# Mutating a nanobody against Cse2/CasB

A loop phenylalanine, beside a helix bearing two aspartates, marks this site on Cse2/CasB, a type I-E CRISPR-associated protein from Lactobacillaceae. The binder is a nanobody. All structures here are predicted, and every binding outcome is computed from them rather than measured.

Target sequence: MGKIEKVTDRIIRSLWRDGKPDKAVLSNVRGAATLLSRQAQSVWPVMMANLDEKMLSRDGRPTYAETAVYAAIRFYAIHQQGQTQFVYSSVHGDDENKGVSLFKALAQLRNQPDRQEALDRRVKALLATSNVASMIQSLSHLVSILKATNPTIRIDYALLAQDLYDAQFGVDVANQVHLRWGQQYYWSTKNQKTTEGEKN

Starting nanobody: DVQLVESGGGLVQAGGSLRLSCAASGFTLSDYFMYWGRQAPGKGREWVSDIQYDEGRIYYASSVKGRFTISRDNAKNTLYLQMNNLKPEDTALYYCVKRVPYGDEPDEVWGQGTQVTVSS

Predicted complex (target, then binder):
């Protein structure tokens, strides 16, 4: 699909190693909030092996691509901790292991009445933020909530990386990305066929 | 020196088409976020469409979606905006803009613009 999406998919699958995950790298990334921290350096070899030359920084400041790809790897690492099955899958899969977008997965949690208000508040705050660092921080909290509630669900973190890359362009593009996330979160739960029909 | 030179504007009847060009010099166009903006008489600047180095996702303002197409030719270091089914409300000065792909604050270079006038 998009180049950020393709690169992130390759990196996450490389870290999963067909069921023998690189636990040392994943642990370091979980503890490293930013790409520039020393703990994050453990993921640099696999990132640099997969990033296109045009994605790389020329002056030491992280690029939009580096920022988005690292954030998604970290979200994956947070979610994968303590799970024996792979928690990443693409939304483009053609089998029972097909992944879902983060906001569609959060919409499923929203159907629990005791979670809806708190989850809506966090999503509302995320969709109102205008800077990428705050957006990434809010997303990491939502990933932690998802993990605590539905730990085995397969999330398309590569799609999320592409969304984060796009959103860094500016407020107009970020607003369209946020609208897409909001549609996934609010529209899916408003479509009562899934919630009511399945329970009765 | 970094320069952006827009061309291809003009007077056109509603329903018509124009193709805008932006010749970039002093930098490699495909290394940056590039976008088209416009400013209608008496209004503020409006973002129209952008393109990134990878062309993986392209975004359009809702007012032009389905009618305008952004593209680039890396060999000519040129950005394009194909505008179809033009409407009087598309009348504006159209700008090509270069944005640095880092940082929290945008670092932008703007062209001088090319006028598009759509008669009813």
């Amino acid at each position: 699909m998009g180049k950020i999406e393709k690169v992130t998919d390759r990196i996450i699958r490389s870290l999963w190693r067909d069921g023998k995950p690189d636990k040392a790298v994943l642990s370091n990334v979980r503890g490293a909030a930013t790409l520039l921290s020393r703990q994050a350096q453990s993921v640099w070899p696999v990132m640099m092996a997969n990033l296109d030359e045009k994605m790389l920084s020329r002056d030491g400041r992280p690029t939009y691509a580096e920022t988005a790809v690292y954030a998604a790897i970290r979200f994956y690492a947070i979610h994968q901790q303590g799970q024996t099955q792979f928690v990443y899958s693409s939304v483009h899969g053609d089998d029972e292991n097909k992944g879902v977008s983060l906001f569609k997965a959060l919409a499923q949690l929203r159907n629990q009445p005791d979670r809806q208000e708190a989850l809506d508040r966090r999503v509302k705050a995320l969709l109102a933020t205008s800077n990428v660092a705050s957006m990434i921080q809010s997303l990491s909290h939502l990933v932690s909530i998802l993990k605590a509630t539905n730990p085995t669900i397969r999330i398309d973190y590569a799609l999320l990386a592409q969304d984060l890359y796009d959103a860094q362009f500016g407020v107009d593009v970020a607003n369209q990305v946020h609208l897409r996330w909001g549609q996934q979160y609010y529209w899916s739960t408003k479509n009562q066929k899934t919630t009511e029909g399945e329970k009765n | 020196d970094v320069q952006l030179v827009e061309s291809g504007g003009g007077l056109v009847q509603a329903g018509g088409s124009l193709r805008l060009s932006c010749a970039a010099s002093g930098f490699t166009l495909s290394d940056y976020f590039m976008y088209w903006g416009r400013q209608a008489p008496g209004k503020g600047r409006e973002w129209v469409s952008d393109i990134q180095y990878d062309e993986g996702r392209i975004y359009y303002a809702s007012s032009v979606k389905g009618r305008f197409t952004i593209s680039r030719d890396n060999a000519k270091n040129t950005l394009y905006l194909q505008m179809n089914n033009l409407k009087p409300e598309d009348t504006a000065l159209y700008y090509c803009v270069k944005r640095v792909p880092y940082g929290d604050e945008p670092d932008e270079v703007w062209g001088q613009g090319t006028q598009v006038t759509v008669s009813s």

Numbering runs sequentially along each chain, without an antibody scheme. Each variant mutates the binder and is compared with the parent sequence, the best design so far.

## Tyrosine 59 to asparagine

Binder Tyr59, in CDR2, hydrogen-bonds to target Asp166 and Arg180 and lies against Val173, Gln176 and Val177. Asparagine here brings a large predicted loss. The variant has no reliable placement, probably because a short amide cannot both cover this helical surface and reach the polar partners.

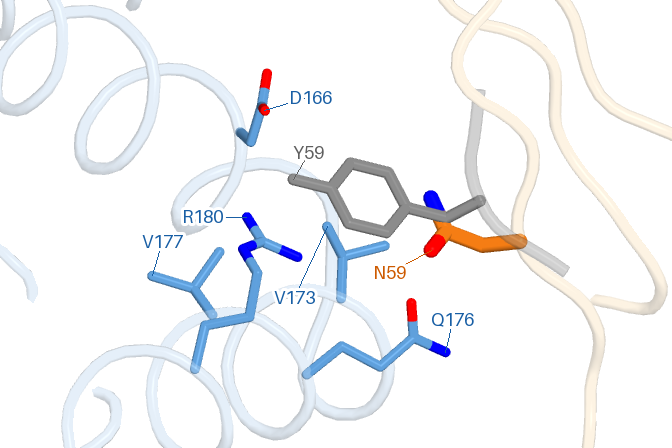
Tyrosine 59 to asparagine, with the old side chain gray, the new one orange, and target residues including Asp166, Val173 and Arg180 blue. Dashes in these pictures mark polar contacts in a single prediction; the text counts only contacts that most of the models share.

## Glycine 103 to proline

Binder Gly103, in CDR3, only grazes target Tyr64. Proline gives a predicted gain and joins the parent sequence. Its ring rests against Tyr64 and may also stiffen the loop. Binder Tyr102 picks up target Ser57, while binder Asp54 and Pro101 lose packing against target Lys3 and Tyr64, respectively.

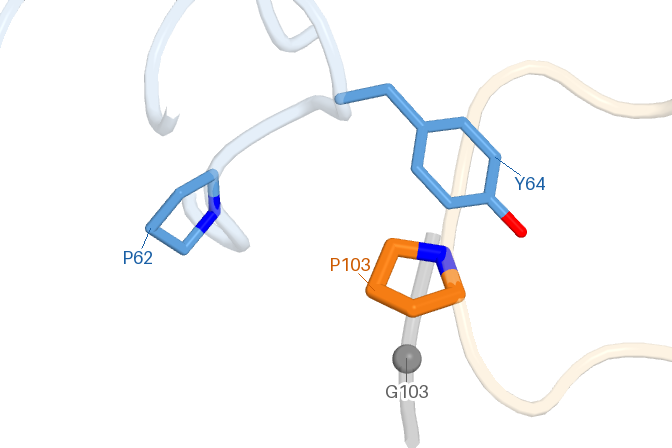
Glycine 103 to proline, beside target Pro62 and Tyr64.

## Arginine 57 to asparagine and tyrosine 59 to methionine

In CDR2, binder Arg57 forms salt bridges with target Asp163 and Asp166 and touches Gln162, while binder Tyr59 bonds to Asp166 and Arg180. Replacing both produces a large predicted loss. No dependable complex emerges, plausibly because the charge and the hydroxyl disappear together.

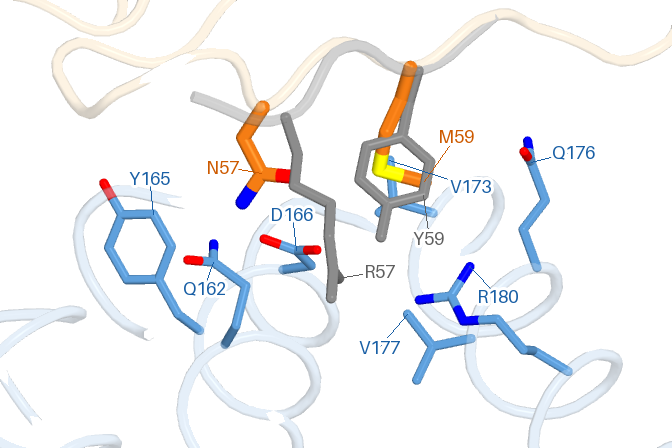
Arginine 57 to asparagine and tyrosine 59 to methionine, overlaid on the parent's pose near target Asp166, Val173 and Arg180.

## Arginine 57 to tyrosine and proline 101 to alanine

Binder Arg57 pairs with the two target aspartates, and Pro101 in CDR3 shares a backbone hydrogen bond with target Tyr64. The predicted loss is large. The binder's position becomes uncertain; the missing salt bridges are a likely cause, though neither mutation is isolated.

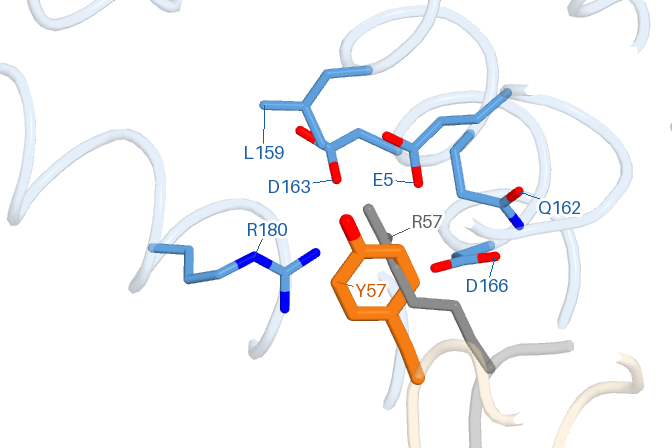
Arginine 57 to tyrosine, near target Gln162, Asp163 and Asp166.

## Serine 30 to tyrosine and proline 101 to methionine

Binder Ser30, in CDR1, has no consistent partner, while Pro101 bonds to the backbone of target Tyr64. The prediction is essentially unchanged, and the parent sequence stays.

Tyr30 finds no steady partner either, and Met101 trades the backbone bond for contact with target Phe169. New packing elsewhere, including binder Phe33 against target Tyr165, may offset lost hydrogen bonds to target Gln176 and Arg180.

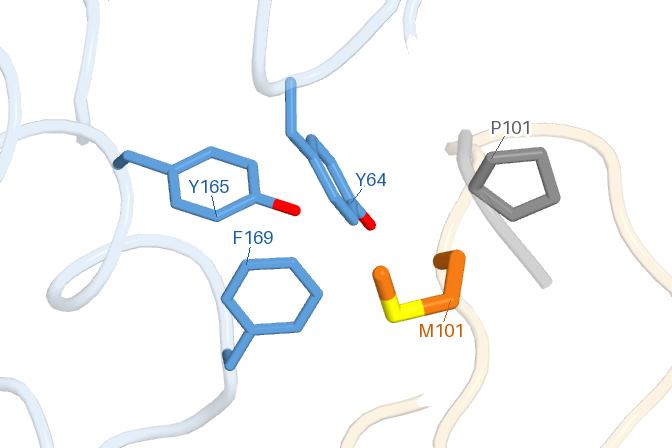
Proline 101 to methionine, with target Tyr64, Tyr165 and Phe169.

## Arginine 57 to tyrosine and arginine 99 to valine

Binder Arg57 bridges the target aspartates; Arg99, in CDR3, leans on target Phe169 and hydrogen-bonds to its backbone. A large predicted loss follows. The variant settles into no convincing orientation, perhaps because it withdraws two positive charges from an acidic site.

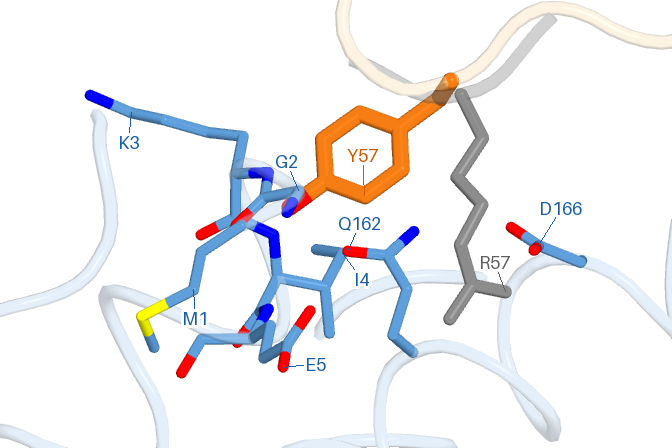
Arginine 57 to tyrosine, superimposed on the parent's pose near target Lys3, Gln162 and Asp166.

## Aspartate 31 to glutamine and arginine 57 to lysine

Both binder residues make salt bridges: Asp31 in CDR1 with target Lys54, and Arg57 with target Asp163 and Asp166. This pair of mutations gives a large predicted loss, with no trustworthy arrangement. Lysine may lack the forked tip needed to span two carboxylates, but removing Asp31 could also be responsible.

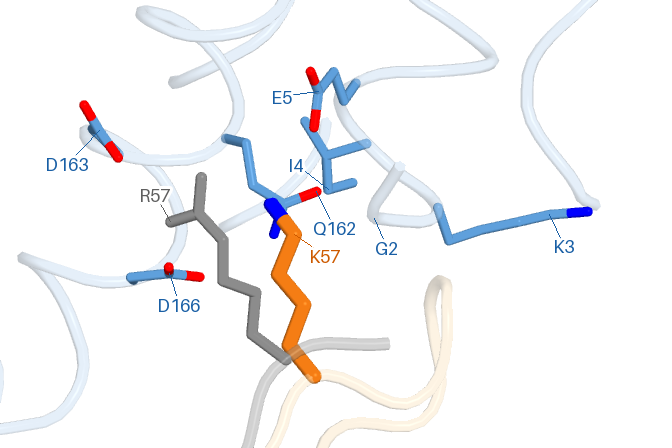
Arginine 57 to lysine, laid onto the parent's pose near target Lys3, Asp163 and Asp166.

## Aspartate 104 to proline

Binder Asp104, in CDR3, makes no lasting target contact. With proline, the result is a predicted loss. Pro104 reaches target Arg61, but binder Tyr102 loses its contact with target Ser57 and its bond to the Arg58 backbone. Constraining the loop here probably displaces that tyrosine.

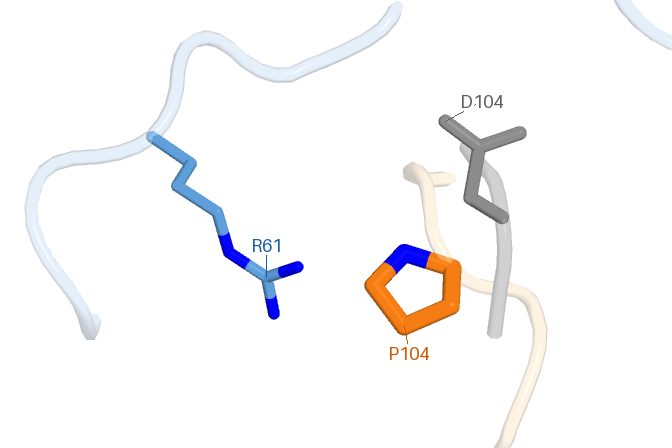
Aspartate 104 to proline, beside target Arg61.

## Valine 100 to tyrosine

Binder Val100, in CDR3, just brushes target Tyr64. Tyrosine yields no clear predicted gain or loss and is not kept. The larger ring still only skims Tyr64, suggesting a peripheral position. Nearby, binder Gln52 takes over packing against target Phe169 from Arg99, and binder Pro103 meets target Thr63.

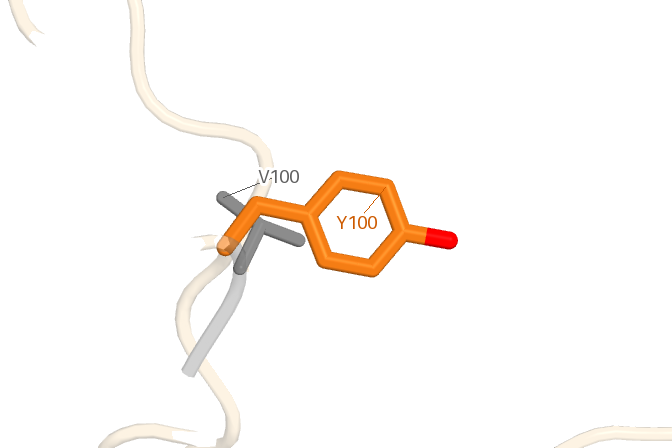
Valine 100 to tyrosine, with no target residue close enough to draw.

## Tyrosine 53 to leucine and proline 101 to phenylalanine

Binder Tyr53, in CDR2, sits against target Lys3 and Met55, and binder Pro101 bonds to the target's Tyr64 backbone. The variant suffers a large predicted loss and cannot be placed with confidence. Methionine's earlier tolerance at 101 casts some suspicion on Leu53, but a rigid phenyl ring may also fit poorly.

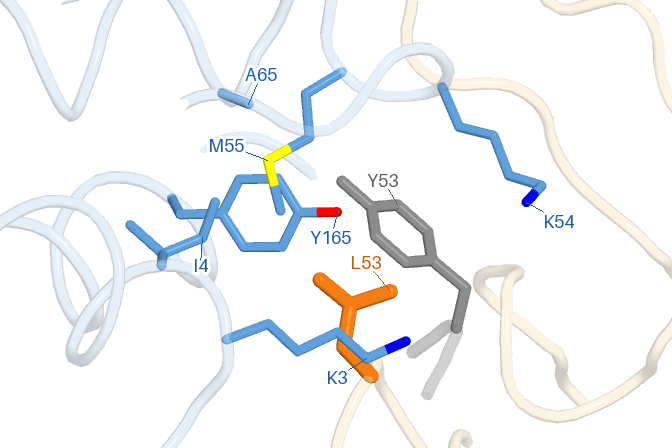
Tyrosine 53 to leucine, near target Lys3, Lys54 and Met55.

## Phenylalanine 33 to asparagine and valine 100 to aspartate

Binder Phe33, in CDR1, rests on target Phe169, while Val100 scarcely reaches target Tyr64. Together the mutations deliver a large predicted gain, and both enter the parent sequence.

Asn33 hydrogen-bonds to target Tyr165, whereas Asp100 only grazes target Tyr64 and Phe169. Binder Asp50 and Asp54 add contacts with target Val173 and Lys3, respectively. The new hydrogen bond is a plausible contributor, but this variant cannot divide the credit.

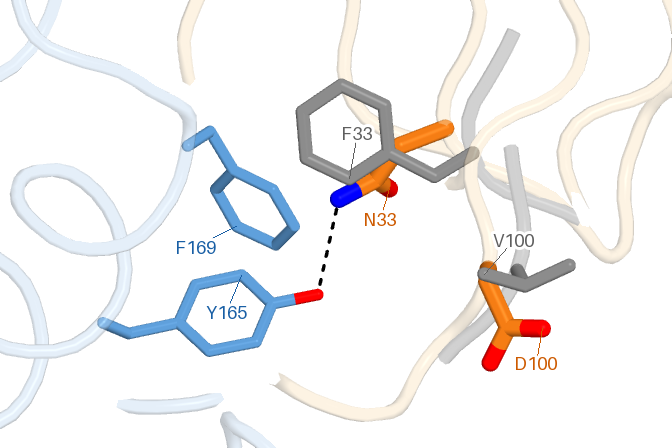
Phenylalanine 33 to asparagine and valine 100 to aspartate, with target Tyr165 and Phe169.

## Tyrosine 59 to serine

Binder Tyr59 still links target Asp166 and Arg180 while covering Val173, Gln176 and Val177. Serine causes a large predicted loss and leaves the complex poorly defined. A hydroxyl alone seems insufficient without the ring's reach and packing surface.

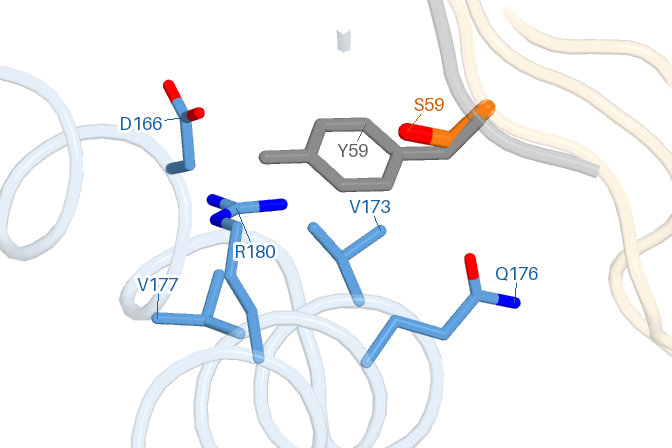
Tyrosine 59 to serine, overlaid on the parent's pose near target Asp166, Val177 and Arg180.

## Arginine 99 to asparagine

Binder Arg99 both contacts target Phe169 and bonds to its backbone. Shortening it to asparagine leads to a large predicted loss.

Asn99 keeps the packing but not the bond, presumably for lack of reach. Other contacts shift: binder Tyr102 gains target Lys54 and Met55, while binder Asp50, Gln52 and Tyr53 each lose one. The arginine may help set the binder's orientation.

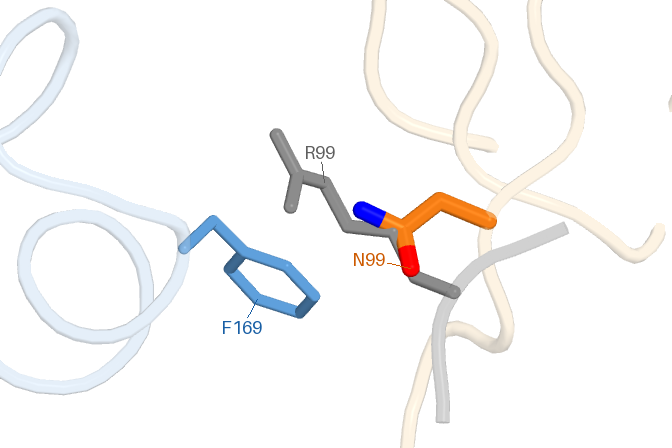
Arginine 99 to asparagine, beside target Phe169.

## Tyrosine 102 to phenylalanine

Binder Tyr102, in CDR3, lies along target Ser57, Asp59, Arg61 and Thr63. Its hydroxyl bonds to the target's Arg58 backbone, and its own backbone bonds to target Tyr64. Removing the hydroxyl brings a predicted loss. Phe102 retains only Thr63, suggesting that the hydroxyl holds the ring against this loop.

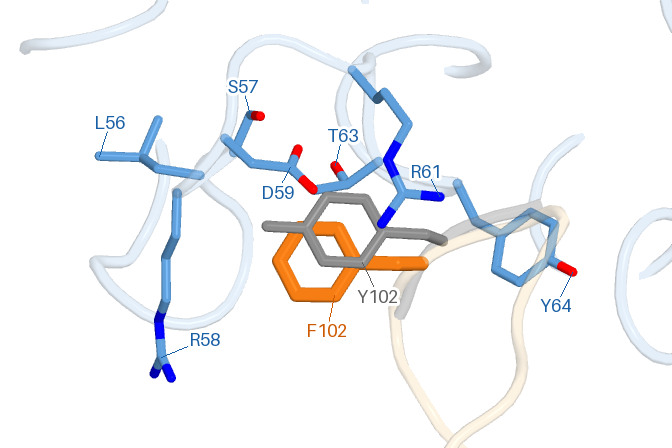
Tyrosine 102 to phenylalanine, with target Ser57, Arg58, Arg61 and Thr63.

## Tyrosine 53 to glutamine and arginine 57 to asparagine

Binder Tyr53 now touches target Lys3 and Lys54, and binder Arg57 keeps its salt bridges to Asp163 and Asp166. The outcome is a large predicted loss. Gln53 retains only Lys3, and Asn57 hydrogen-bonds to Asp166. That neutral bond seems a poor substitute for two salt bridges, although either mutation may contribute.

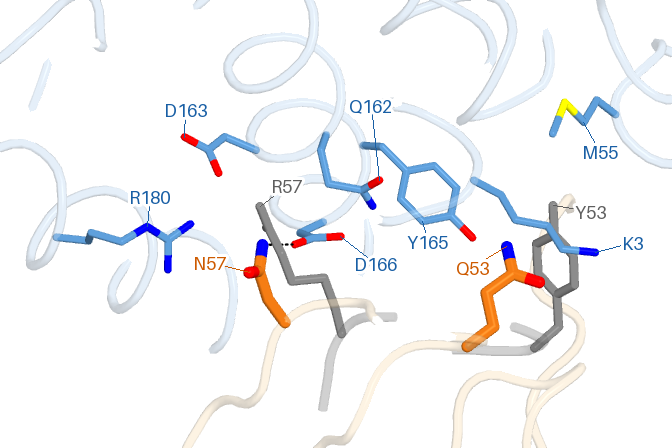
Tyrosine 53 to glutamine and arginine 57 to asparagine, near target Lys3, Asp163 and Asp166.

## Arginine 57 to glutamate

Binder Arg57 pairs with the target aspartates but also sits near the like-charged target Arg180. Reversing its charge gives a large predicted loss, with no credible binding mode. Repulsion from Asp163 and Asp166 probably outweighs any attraction to Arg180.

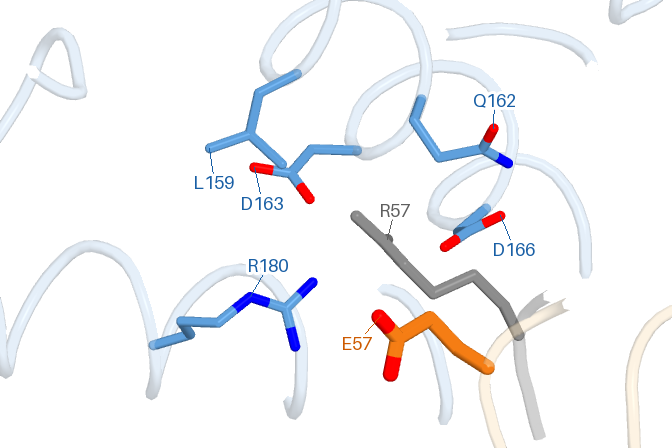
Arginine 57 to glutamate, with target Asp163, Asp166 and Arg180.

## Aspartate 100 to isoleucine

Binder Asp100 makes only glancing contact with target Tyr64 and Phe169. Isoleucine gives a predicted gain and is carried forward.

Ile100 touches the same residues just as lightly, so its own contacts do not explain the result. Binder Glu105 gains a salt bridge with target Arg61, and binder Tyr102 loses target Asp59, hinting at an indirect adjustment of CDR3.

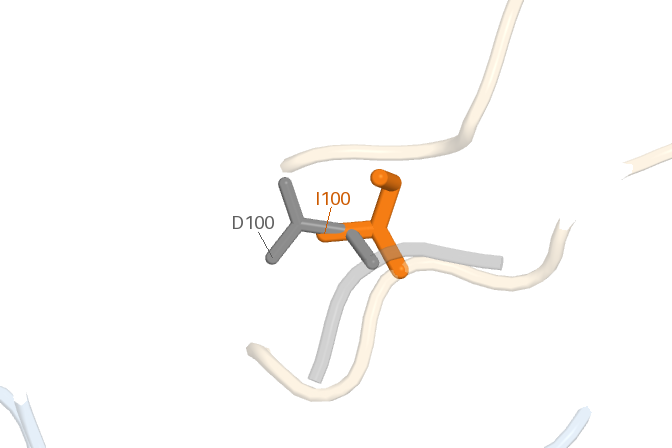
Aspartate 100 to isoleucine, with no target residue near enough to show.

## The final design and what the target wants

The best design carries phenylalanine 33 to asparagine, valine 100 to isoleucine and glycine 103 to proline. It shows a large predicted gain over the start, with a confidently modelled interface.

Final nanobody: DVQLVESGGGLVQAGGSLRLSCAASGFTLSDYNMYWGRQAPGKGREWVSDIQYDEGRIYYASSVKGRFTISRDNAKNTLYLQMNNLKPEDTALYYCVKRIPYPDEPDEVWGQGTQVTVSS

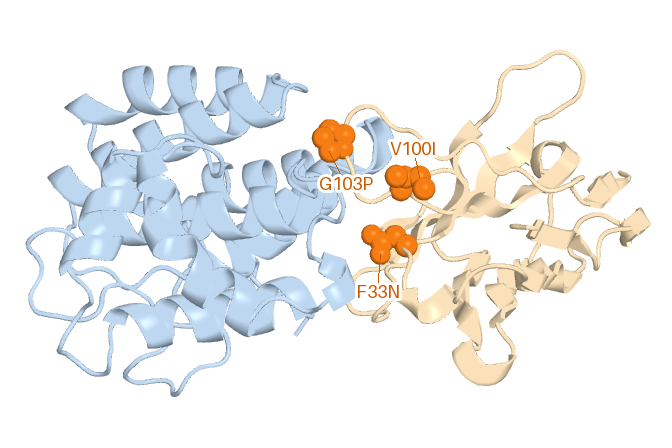
The final complex, with the target pale blue, the binder pale orange, and side chains that differ from the start as orange spheres.

The predictions favor four binder anchors. Arg57 supplies a long, positive side chain for target Asp163 and Asp166. Tyr59 covers target Val173 and Val177 while bonding to Asp166 and Arg180. Arg99 reaches the backbone of target Phe169, and Tyr102 offers both ring and hydroxyl to the target loop around Arg58.

Around these, the predictions favor proline at binder position 103 against target Tyr64, and a small amide at 33 facing target Tyr165, though that mutation is never tested alone. Binder position 100 accepts varied side chains, with isoleucine preferred to aspartate. Binder Asp31 and Tyr53 seem worth keeping near target Lys54, on evidence from paired mutations only.

The predictions argue against reversing the binder's charge at 57, shrinking 59 or 99, removing the hydroxyl at 102, and placing proline at 104.